# Mutating a Minibinder Against a YD Repeat Protein

A valine in a short loop between strands marks this site on a YD repeat protein from Pseudomonadota. It offers a hydrophobic side chain beside backbone groups that can form hydrogen bonds. Our binder has 71 residues in three helices. All structures and binding outcomes here are computed predictions, and none comes from an experiment.

Target sequence: MNDTEDYIENPPEEKNYDTSQDPENARYFVSYTGVKLPVRMINPLEPEALRNRNTFIVAYFDEQERLLGFKKMVYGEIEISHKYEYDTAGIVRRAEIFMDDDTTELFFDENGAPSAG

Starting binder: SLSEEDIKLYKKAGKKMLKEYGYNPKYTEVVFLVRKGKIDIDDYDLSKDDKKYLKKNLDEYIEKMDKVLNQ

The predicted pose of the binder on its target:
Amino acid sequence: MNDTEDYIENPPEEKNYDTSQDPENARYFVSYTGVKLPVRMINPLEPEALRNRNTFIVAYFDEQERLLGFKKMVYGEIEISHKYEYDTAGIVRRAEIFMDDDTTELFFDENGAPSAG
Amino acid sequence: SLSEEDIKLYKKAGKKMLKEYGYNPKYTEVVFLVRKGKIDIDDYDLSKDDKKYLKKNLDEYIEKMDKVLNQ
């Protein structure tokens, strides 16, 4: 029943990425795939495999194994980030895409089609 | 080889494709290069999964890219 601070603060490290500060729902991957959103994480990595990598993904999942979002880390900086919000039927209704120092917010209807132009 | 102008163009297209159609901008550069006849998808640095899904959707992706580039 004890709450921990392992998911309150997640500062980047200057040398090796420290996975001990990631929340419990974090997992690691080499890449992601998908023409449309949400994307799928591929090529899982064990935490110890990150020590020799400059490029990797930290991804977060909810209790239903749906992708909440991810950060693609390149030389200690976030190069790309996605965040997803789902309705009760499991359809992505909102996404936030960080890329090229710019953030794009997207909305989708109950059929998964882009909306709110 | 992409010029600075081409890079600006495909990045602008990628943002429009994302906003208007929900297409992942990860593929904008490769689709732009394939569209221009400069490369084959198989020669681009992508995973097997990426190549498989992109080939399946390539015609539609190019069609949408043409639309946003002609705006």
């Amino acid at each position: 029943m004890n709450d921990t601070e392992d998911y309150i603060e997640n500062p980047p490290e200057e040398k090796n990425y420290d996975t001990s500060q990631d929340p419990e729902n974090a997992r690691y991957f080499v890449s992601y795939t998908g023409v449309k959103l949400p994307v799928r994480m591929i090529n899982p990595l064990e935490p110890e495999a990150l020590r020799n990598r400059n490029t990797f993904i930290v991804a977060y999942f909810d209790e239903q194994e749906r992708l909440l979002g991810f950060k693609k880390m390149v030389y200690g900086e976030i190069e790309i980030s996605h965040k997803y919000e789902y309705d009760t039927a499991g359809i992505v209704r909102r996404a936030e895409i960080f890329m090229d120092d710019d953030t794009t917010e997207l909305f989708f209807d109950e059929n998964g089609a882009p909306s709110a132009g | 080889s992409l010029s600075e102008e081409d890079i600006k163009l495909y990045k602008k297209a990628g943002k429009k494709m994302l906003k208007e159609y929900g297409y992942n901008p990860k593929y904008t550069e490769v689709v732009f290069l394939v569209r221009k006849g400069k490369i084959d998808i198989d020669d681009y640095d992508l995973s097997k999964d990426d190549k498989k899904y992109l080939k399946k959707n390539l015609d539609e992706y190019i069609e949408k890219m043409d639309k946003v580039l002609n705006q």

That valine is target Val35, initially met by binder Asn24, Tyr27, Asn57 and Tyr61. The binder's first helix lies across target Ile97, Thr104 and Leu106. Each trial mutates the best binder so far, called the reference, and is judged against it.

## Trial 1: Tyr23Phe and Asp66Glu

In the modelled complex, Tyr23Phe with Asp66Glu is an affinity-enhancing change. Binder loop residue 23 rests against target Lys36 with or without its hydroxyl, and residue 66, in helix 3, has no lasting target contact in either form. Binder Asp50 gains a backbone hydrogen bond to target Thr33, which may help, though neither mutation can be credited alone. Both enter the reference.

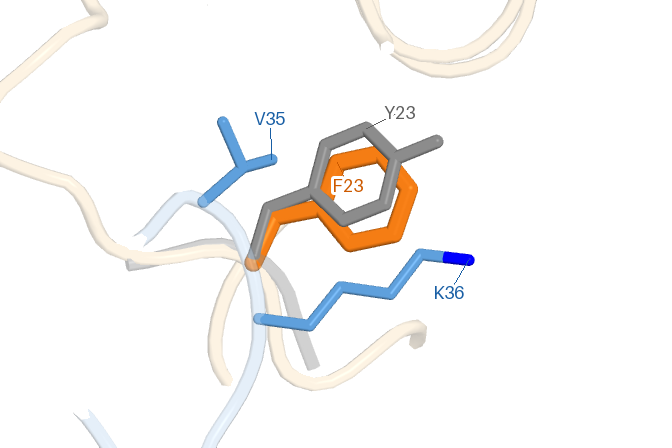
Tyr23Phe beside target Val35 and Lys36, with the old side chain gray, the new one orange and target residues blue. These views use one predicted model apiece and draw its polar contacts as dashes; some don't hold up in repeat predictions, and the text doesn't count them.

## Trial 2: Lys26Leu and Tyr27Leu

Adding Lys26Leu and Tyr27Leu should make binding much weaker. In helix 2, Lys26 hydrogen bonds to the backbone of target Tyr32, and Tyr27 to target Thr33 and the Gly34 backbone. Leucine side chains cannot make these bonds, a possible cause, but the variant cannot be placed reliably on the target. The reference stands.

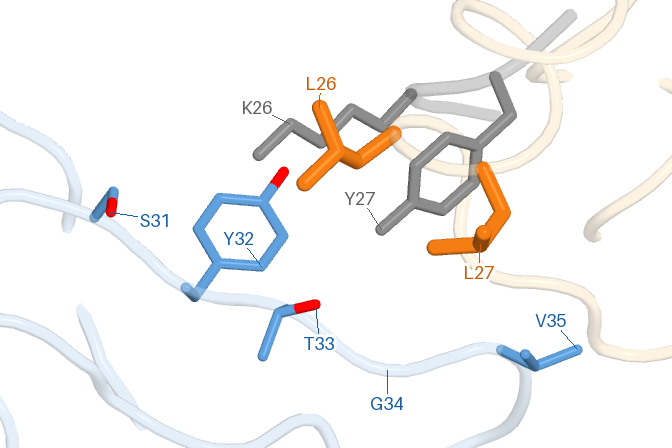
Lys26Leu and Tyr27Leu with target Ser31 through Val35.

## Trial 3: Phe23Tyr and Lys36Glu

The thing to know about Phe23Tyr with Lys36Glu is that it weakens the predicted interaction. The restored tyrosine still meets target Lys36 and adds target Val35. The binder's own residue 36, in helix 2, makes no persistent contact before or after. These contacts do not explain the loss, and the pair is dropped.

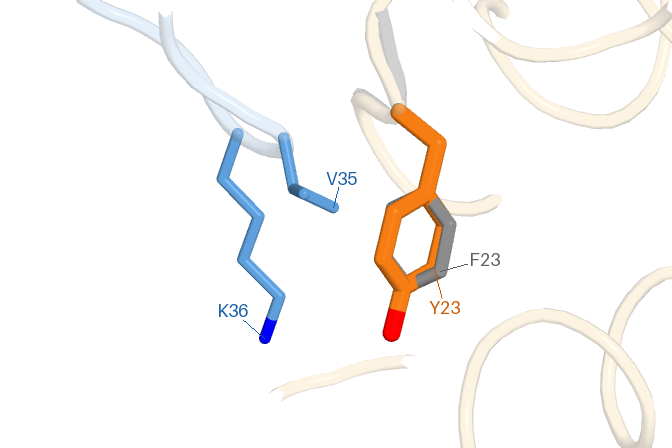
Phe23Tyr near target Val35 and Lys36.

## Trial 4: Lys15His and Asp49Glu

Lys15His with Asp49Glu appears detrimental to predicted binding. In helix 1, residue 15 trades a salt bridge with target Asp102 for contact with target Met99 and a hydrogen bond to target Asp100. In helix 3, Glu49 preserves the salt bridge to target Arg40 and also reaches target Ile42. Histidine is mostly uncharged, so the lost ion pair is a plausible cost. Neither mutation is kept.

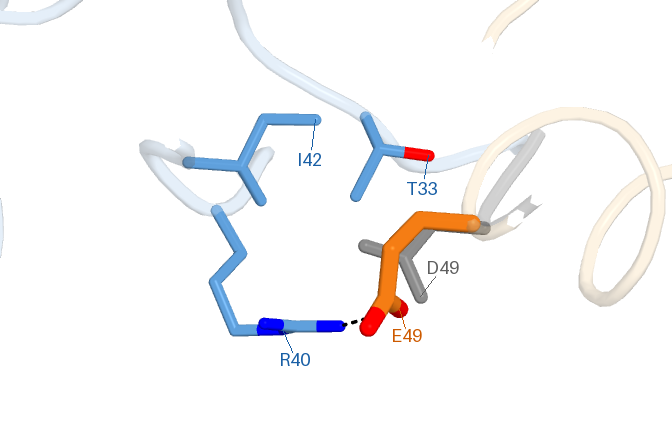
Asp49Glu with target Thr33, Arg40 and Ile42.

## Trial 5: Lys26Ala, Asp49Thr and Asp50Ser

Together, Lys26Ala, Asp49Thr and Asp50Ser are predicted to reduce affinity sharply. The original residues engage target Tyr32, Arg40 and Thr33, respectively. Small neutral replacements probably cannot sustain this polar network, although the variant's placement is too uncertain to check. The reference is unchanged.

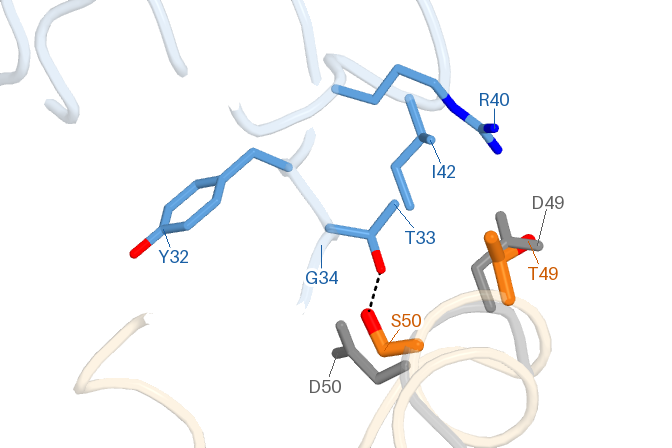
Asp49Thr and Asp50Ser near target Thr33, Gly34 and Arg40.

## Trial 6: Asp49Tyr, Asp50His and Asn57Phe

Introducing Asp49Tyr, Asp50His and Asn57Phe should weaken binding greatly. These helix 3 positions face target Arg40, Thr33 and Val35. The rings remove negative charge and may crowd the target, but no dependable complex emerges to confirm this. All three are discarded.

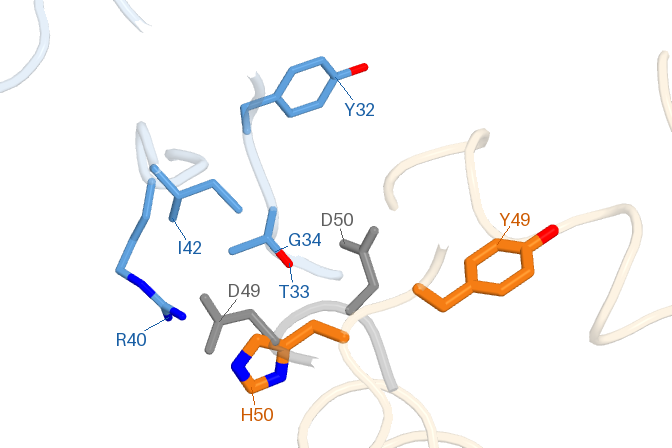
Asp49Tyr and Asp50His near target Thr33, Gly34 and Arg40.

## Trial 7: Glu20Asn and Asn70Lys

The point about Glu20Asn with Asn70Lys is that it weakens the computed interaction. Residue 20, in helix 1, only grazes target Pro114 in either form, and residue 70, in helix 3, has no stable target partner. The binder becomes more positive, but the contacts offer no explanation. We keep the reference.

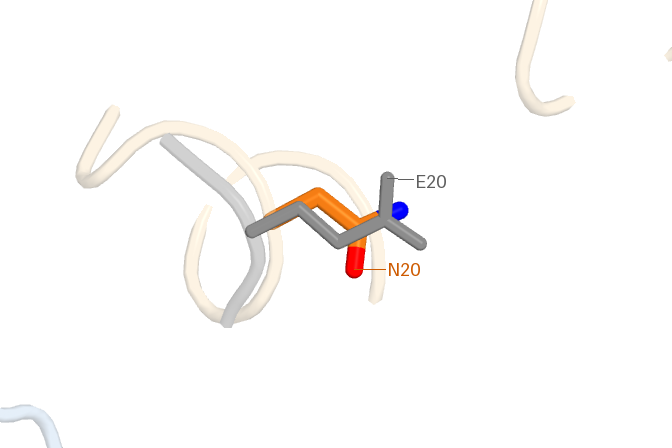
Glu20Asn, with no target residue close enough to draw.

## Trial 8: Asn24Ala, Asp50Gly and Tyr53Glu

Asn24Ala, Asp50Gly and Tyr53Glu together look highly detrimental to modelled binding. Binder loop residue Asn24 hydrogen bonds to the target backbone at Gly34 and Val35. Binder Asp50 bonds to target Thr33, and binder Tyr53 lies against target Thr33 and Arg40. Losing these side chains may loosen the interface, and glycine may destabilize helix 3. The variant has no trustworthy placement and is set aside.

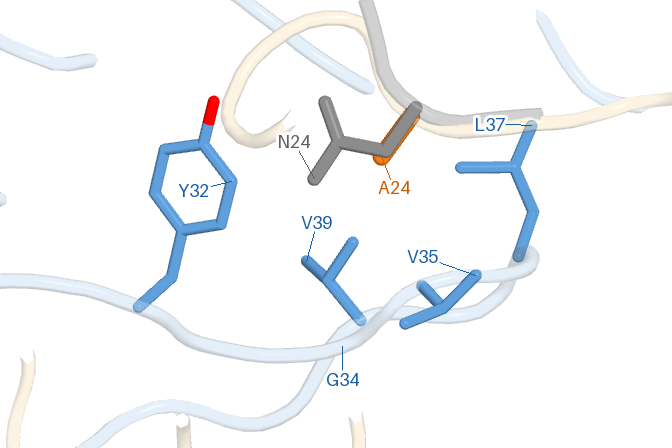
Asn24Ala among target Tyr32, Gly34, Val35, Leu37 and Val39.

## Trial 9: Pro25Ile, Asp49Glu and Tyr61Arg

In the computed complex, Pro25Ile, Asp49Glu and Tyr61Arg make a strongly affinity-reducing combination. Pro25, in helix 2, touches target Met99, and Tyr61, in helix 3, touches target Val35. Glu49 can reach target Arg40, as trial 4 shows, so disturbed hydrophobic packing is the likelier cause. The new contacts are uncertain, and the reference stays.

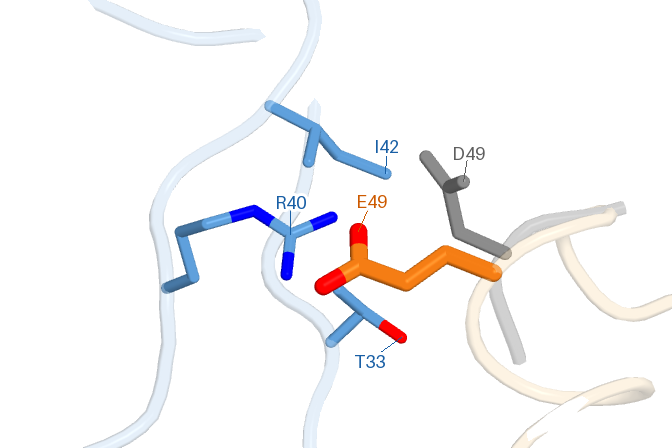
Asp49Glu with target Thr33, Arg40 and Ile42, the variant overlaid on the reference pose.

## Trial 10: Tyr27Gln and Asp49Leu

With Tyr27Gln and Asp49Leu, binding should be far weaker. Glutamine lacks the ring that covers target Gly34 and Val35, and leucine cannot form a salt bridge with target Arg40. Either loss could matter, and the binder's position is unresolved. Neither mutation goes forward.

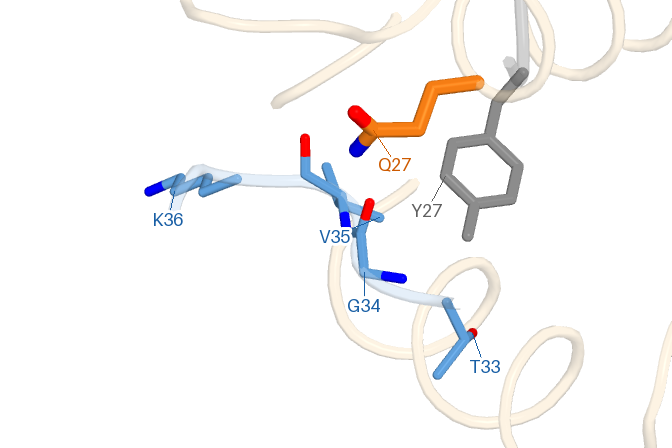
Tyr27Gln with target Thr33 through Lys36, the variant overlaid on the reference pose.

## Trial 11: Leu18Gln and Pro25Ala

What matters about Leu18Gln with Pro25Ala is that it greatly weakens the predicted interaction. Leu18, in helix 1, sits on target Ile97, Thr104 and Leu106. A polar amide probably suits this largely hydrophobic patch poorly, while alanine offers target Met99 less surface than proline does. No reliable arrangement is found, and the reference remains.

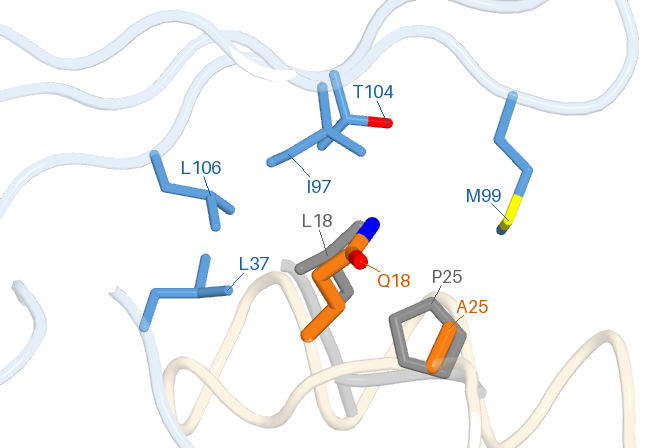
Leu18Gln and Pro25Ala with target Leu37, Ile97, Met99, Thr104 and Leu106.

## Trial 12: Asn24Ser and Asp49Gln

Asn24Ser with Asp49Gln appears harmful to computed binding. Ser24 keeps the backbone pairing with target Val35 but loses the bond to target Gly34, perhaps because it is shorter. Neutral Gln49 merely brushes target Thr33, Arg40 and Ile42, with no salt bridge. Binder Asp50 also loses its backbone bond to target Thr33. The pair is dropped.

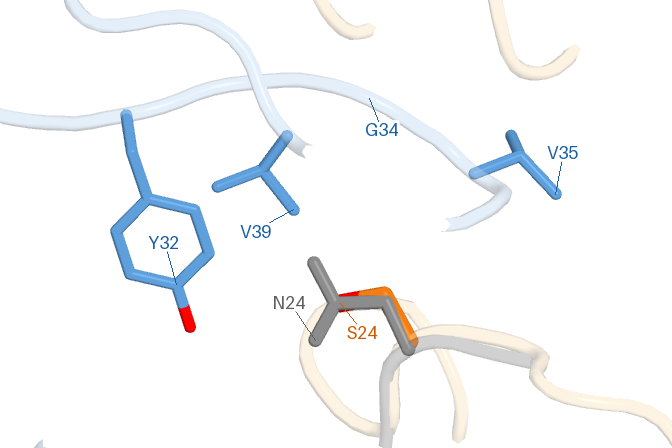
Asn24Ser with target Tyr32, Gly34, Val35 and Val39.

## Trial 13: Asp49Trp and Asp50Gln

Asp49Trp with Asp50Gln is expected to lower affinity severely. Larger neutral residues replace the aspartates that engage target Arg40 and Thr33. The resulting complex is too uncertain to read, but the outcome fits a preference for short acidic side chains here. The reference holds.

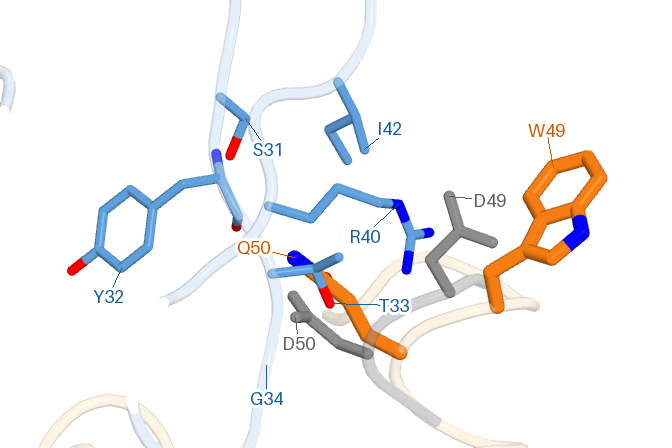
Asp49Trp and Asp50Gln near target Thr33, Arg40 and Ile42, the variant overlaid on the reference pose.

## Trial 14: Phe23Tyr, Tyr27Arg and Lys36Glu

Adding Phe23Tyr, Tyr27Arg and Lys36Glu should make binding tighter. Arg27 gives up tyrosine's hydrogen bonds to target Thr33 and Gly34 but stays against target Val35, which binder Tyr53 and Leu54 now also meet. Binder Tyr23 and Glu36 have no steady partners, and binder residues 49, 50 and 53 lose some contact with target Thr33.

Trial 3 tests the same variant without Tyr27Arg and fares worse, so arginine makes the difference in this background. Closer packing around the valine may outweigh the lost bonds. All three mutations enter the reference.

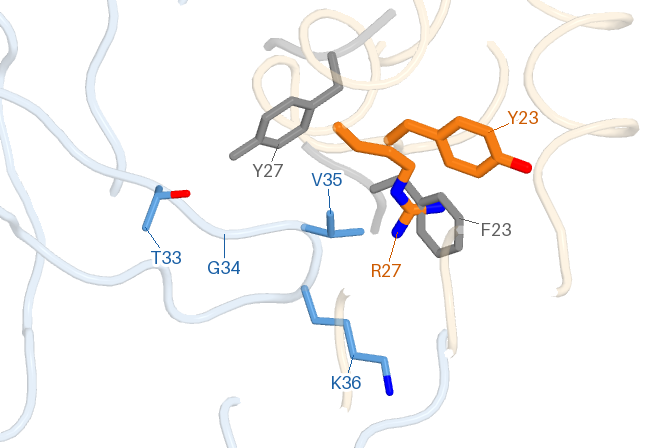
Tyr27Arg and Phe23Tyr with target Thr33 through Lys36.

## Trial 15: Leu18Met and Asn24Phe

The thing to know about Leu18Met with Asn24Phe is that it weakens the modelled interaction drastically. Met18 retains leucine's partners. Phe24 loses the hydrogen bond to target Gly34 and instead contacts target Tyr32, Val35, Leu37, Val39 and His82. The binder shifts, and its Tyr53 leaves target Val35. The bulky ring is the likelier culprit despite its added contacts, though it is not tested alone. Neither mutation is kept.

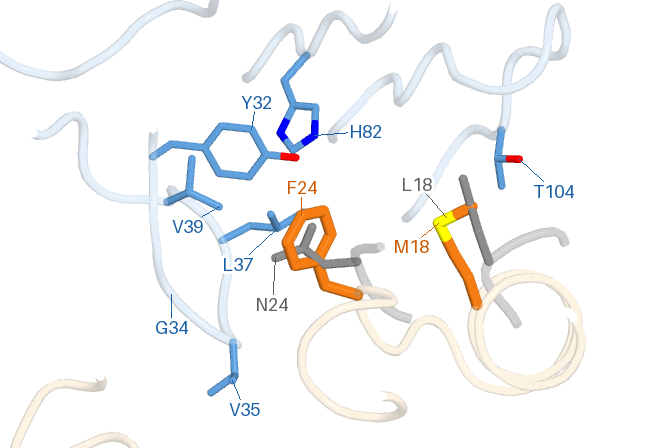
Asn24Phe and Leu18Met with target Tyr32, Gly34, Val35, Leu37, Val39, His82 and Thr104.

## Trial 16: Glu20Lys and Val34Leu

Glu20Lys with Val34Leu appears beneficial to predicted binding. Lys20 just reaches target Pro114, whereas the reference's glutamate has no lasting contact. Binder residue 34, in helix 2, has no steady target partner either way, and binder Leu54 loses contact with target Val35. The contacts do not account for the gain. Both mutations are carried forward.

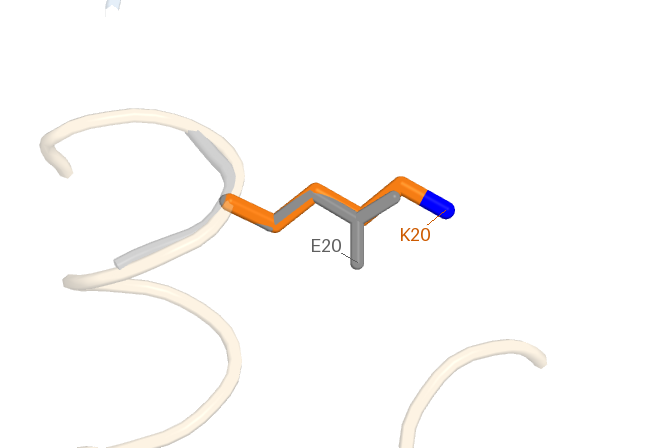
Glu20Lys, with the old binder overlaid on the new pose and no target residue close enough to draw.

## The resulting design

The trial 16 variant is the best overall and is predicted to bind far better than the start. It carries Glu20Lys, Tyr27Arg, Val34Leu, Lys36Glu and Asp66Glu, and its interface is modelled with confidence.

Final binder: SLSEEDIKLYKKAGKKMLKKYGYNPKRTEVVFLLREGKIDIDDYDLSKDDKKYLKKNLDEYIEKMEKVLNQ

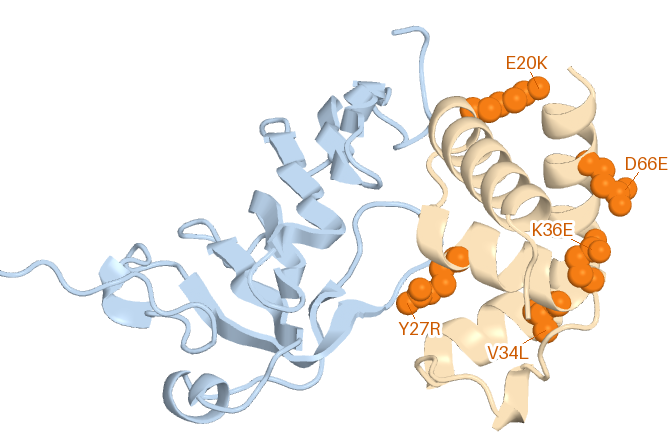
The final complex, with the target pale blue, the binder pale orange and side chains that differ from the start as orange spheres.

## What this target wants

The predictions favor a binder that surrounds target Val35 while hydrogen bonding to the nearby backbone. Binder Tyr23, Asn24, Arg27, Tyr53 and Tyr61 enclose the valine, and binder Gly22, Asn24 and Asp50 bond to its loop. Arginine over tyrosine at position 27 is the best-isolated preference, while the others are inferred from combined mutations and contacts.

Around the loop, the predictions favor matched chemistry. Binder Asp49 and Asp50 supply short acidic side chains for target Arg40 and Thr33, and binder Lys11 and Lys15 supply positive charges for target Asp100 and Asp102. Nonpolar binder Leu18 and Pro25 cover the target patch around Ile97, Met99 and Leu106.

The predictions disfavor combinations that replace either aspartate, shrink or enlarge Asn24, remove the lysine at binder position 15 or 26, or disturb the packing of Leu18, Pro25 and Tyr61.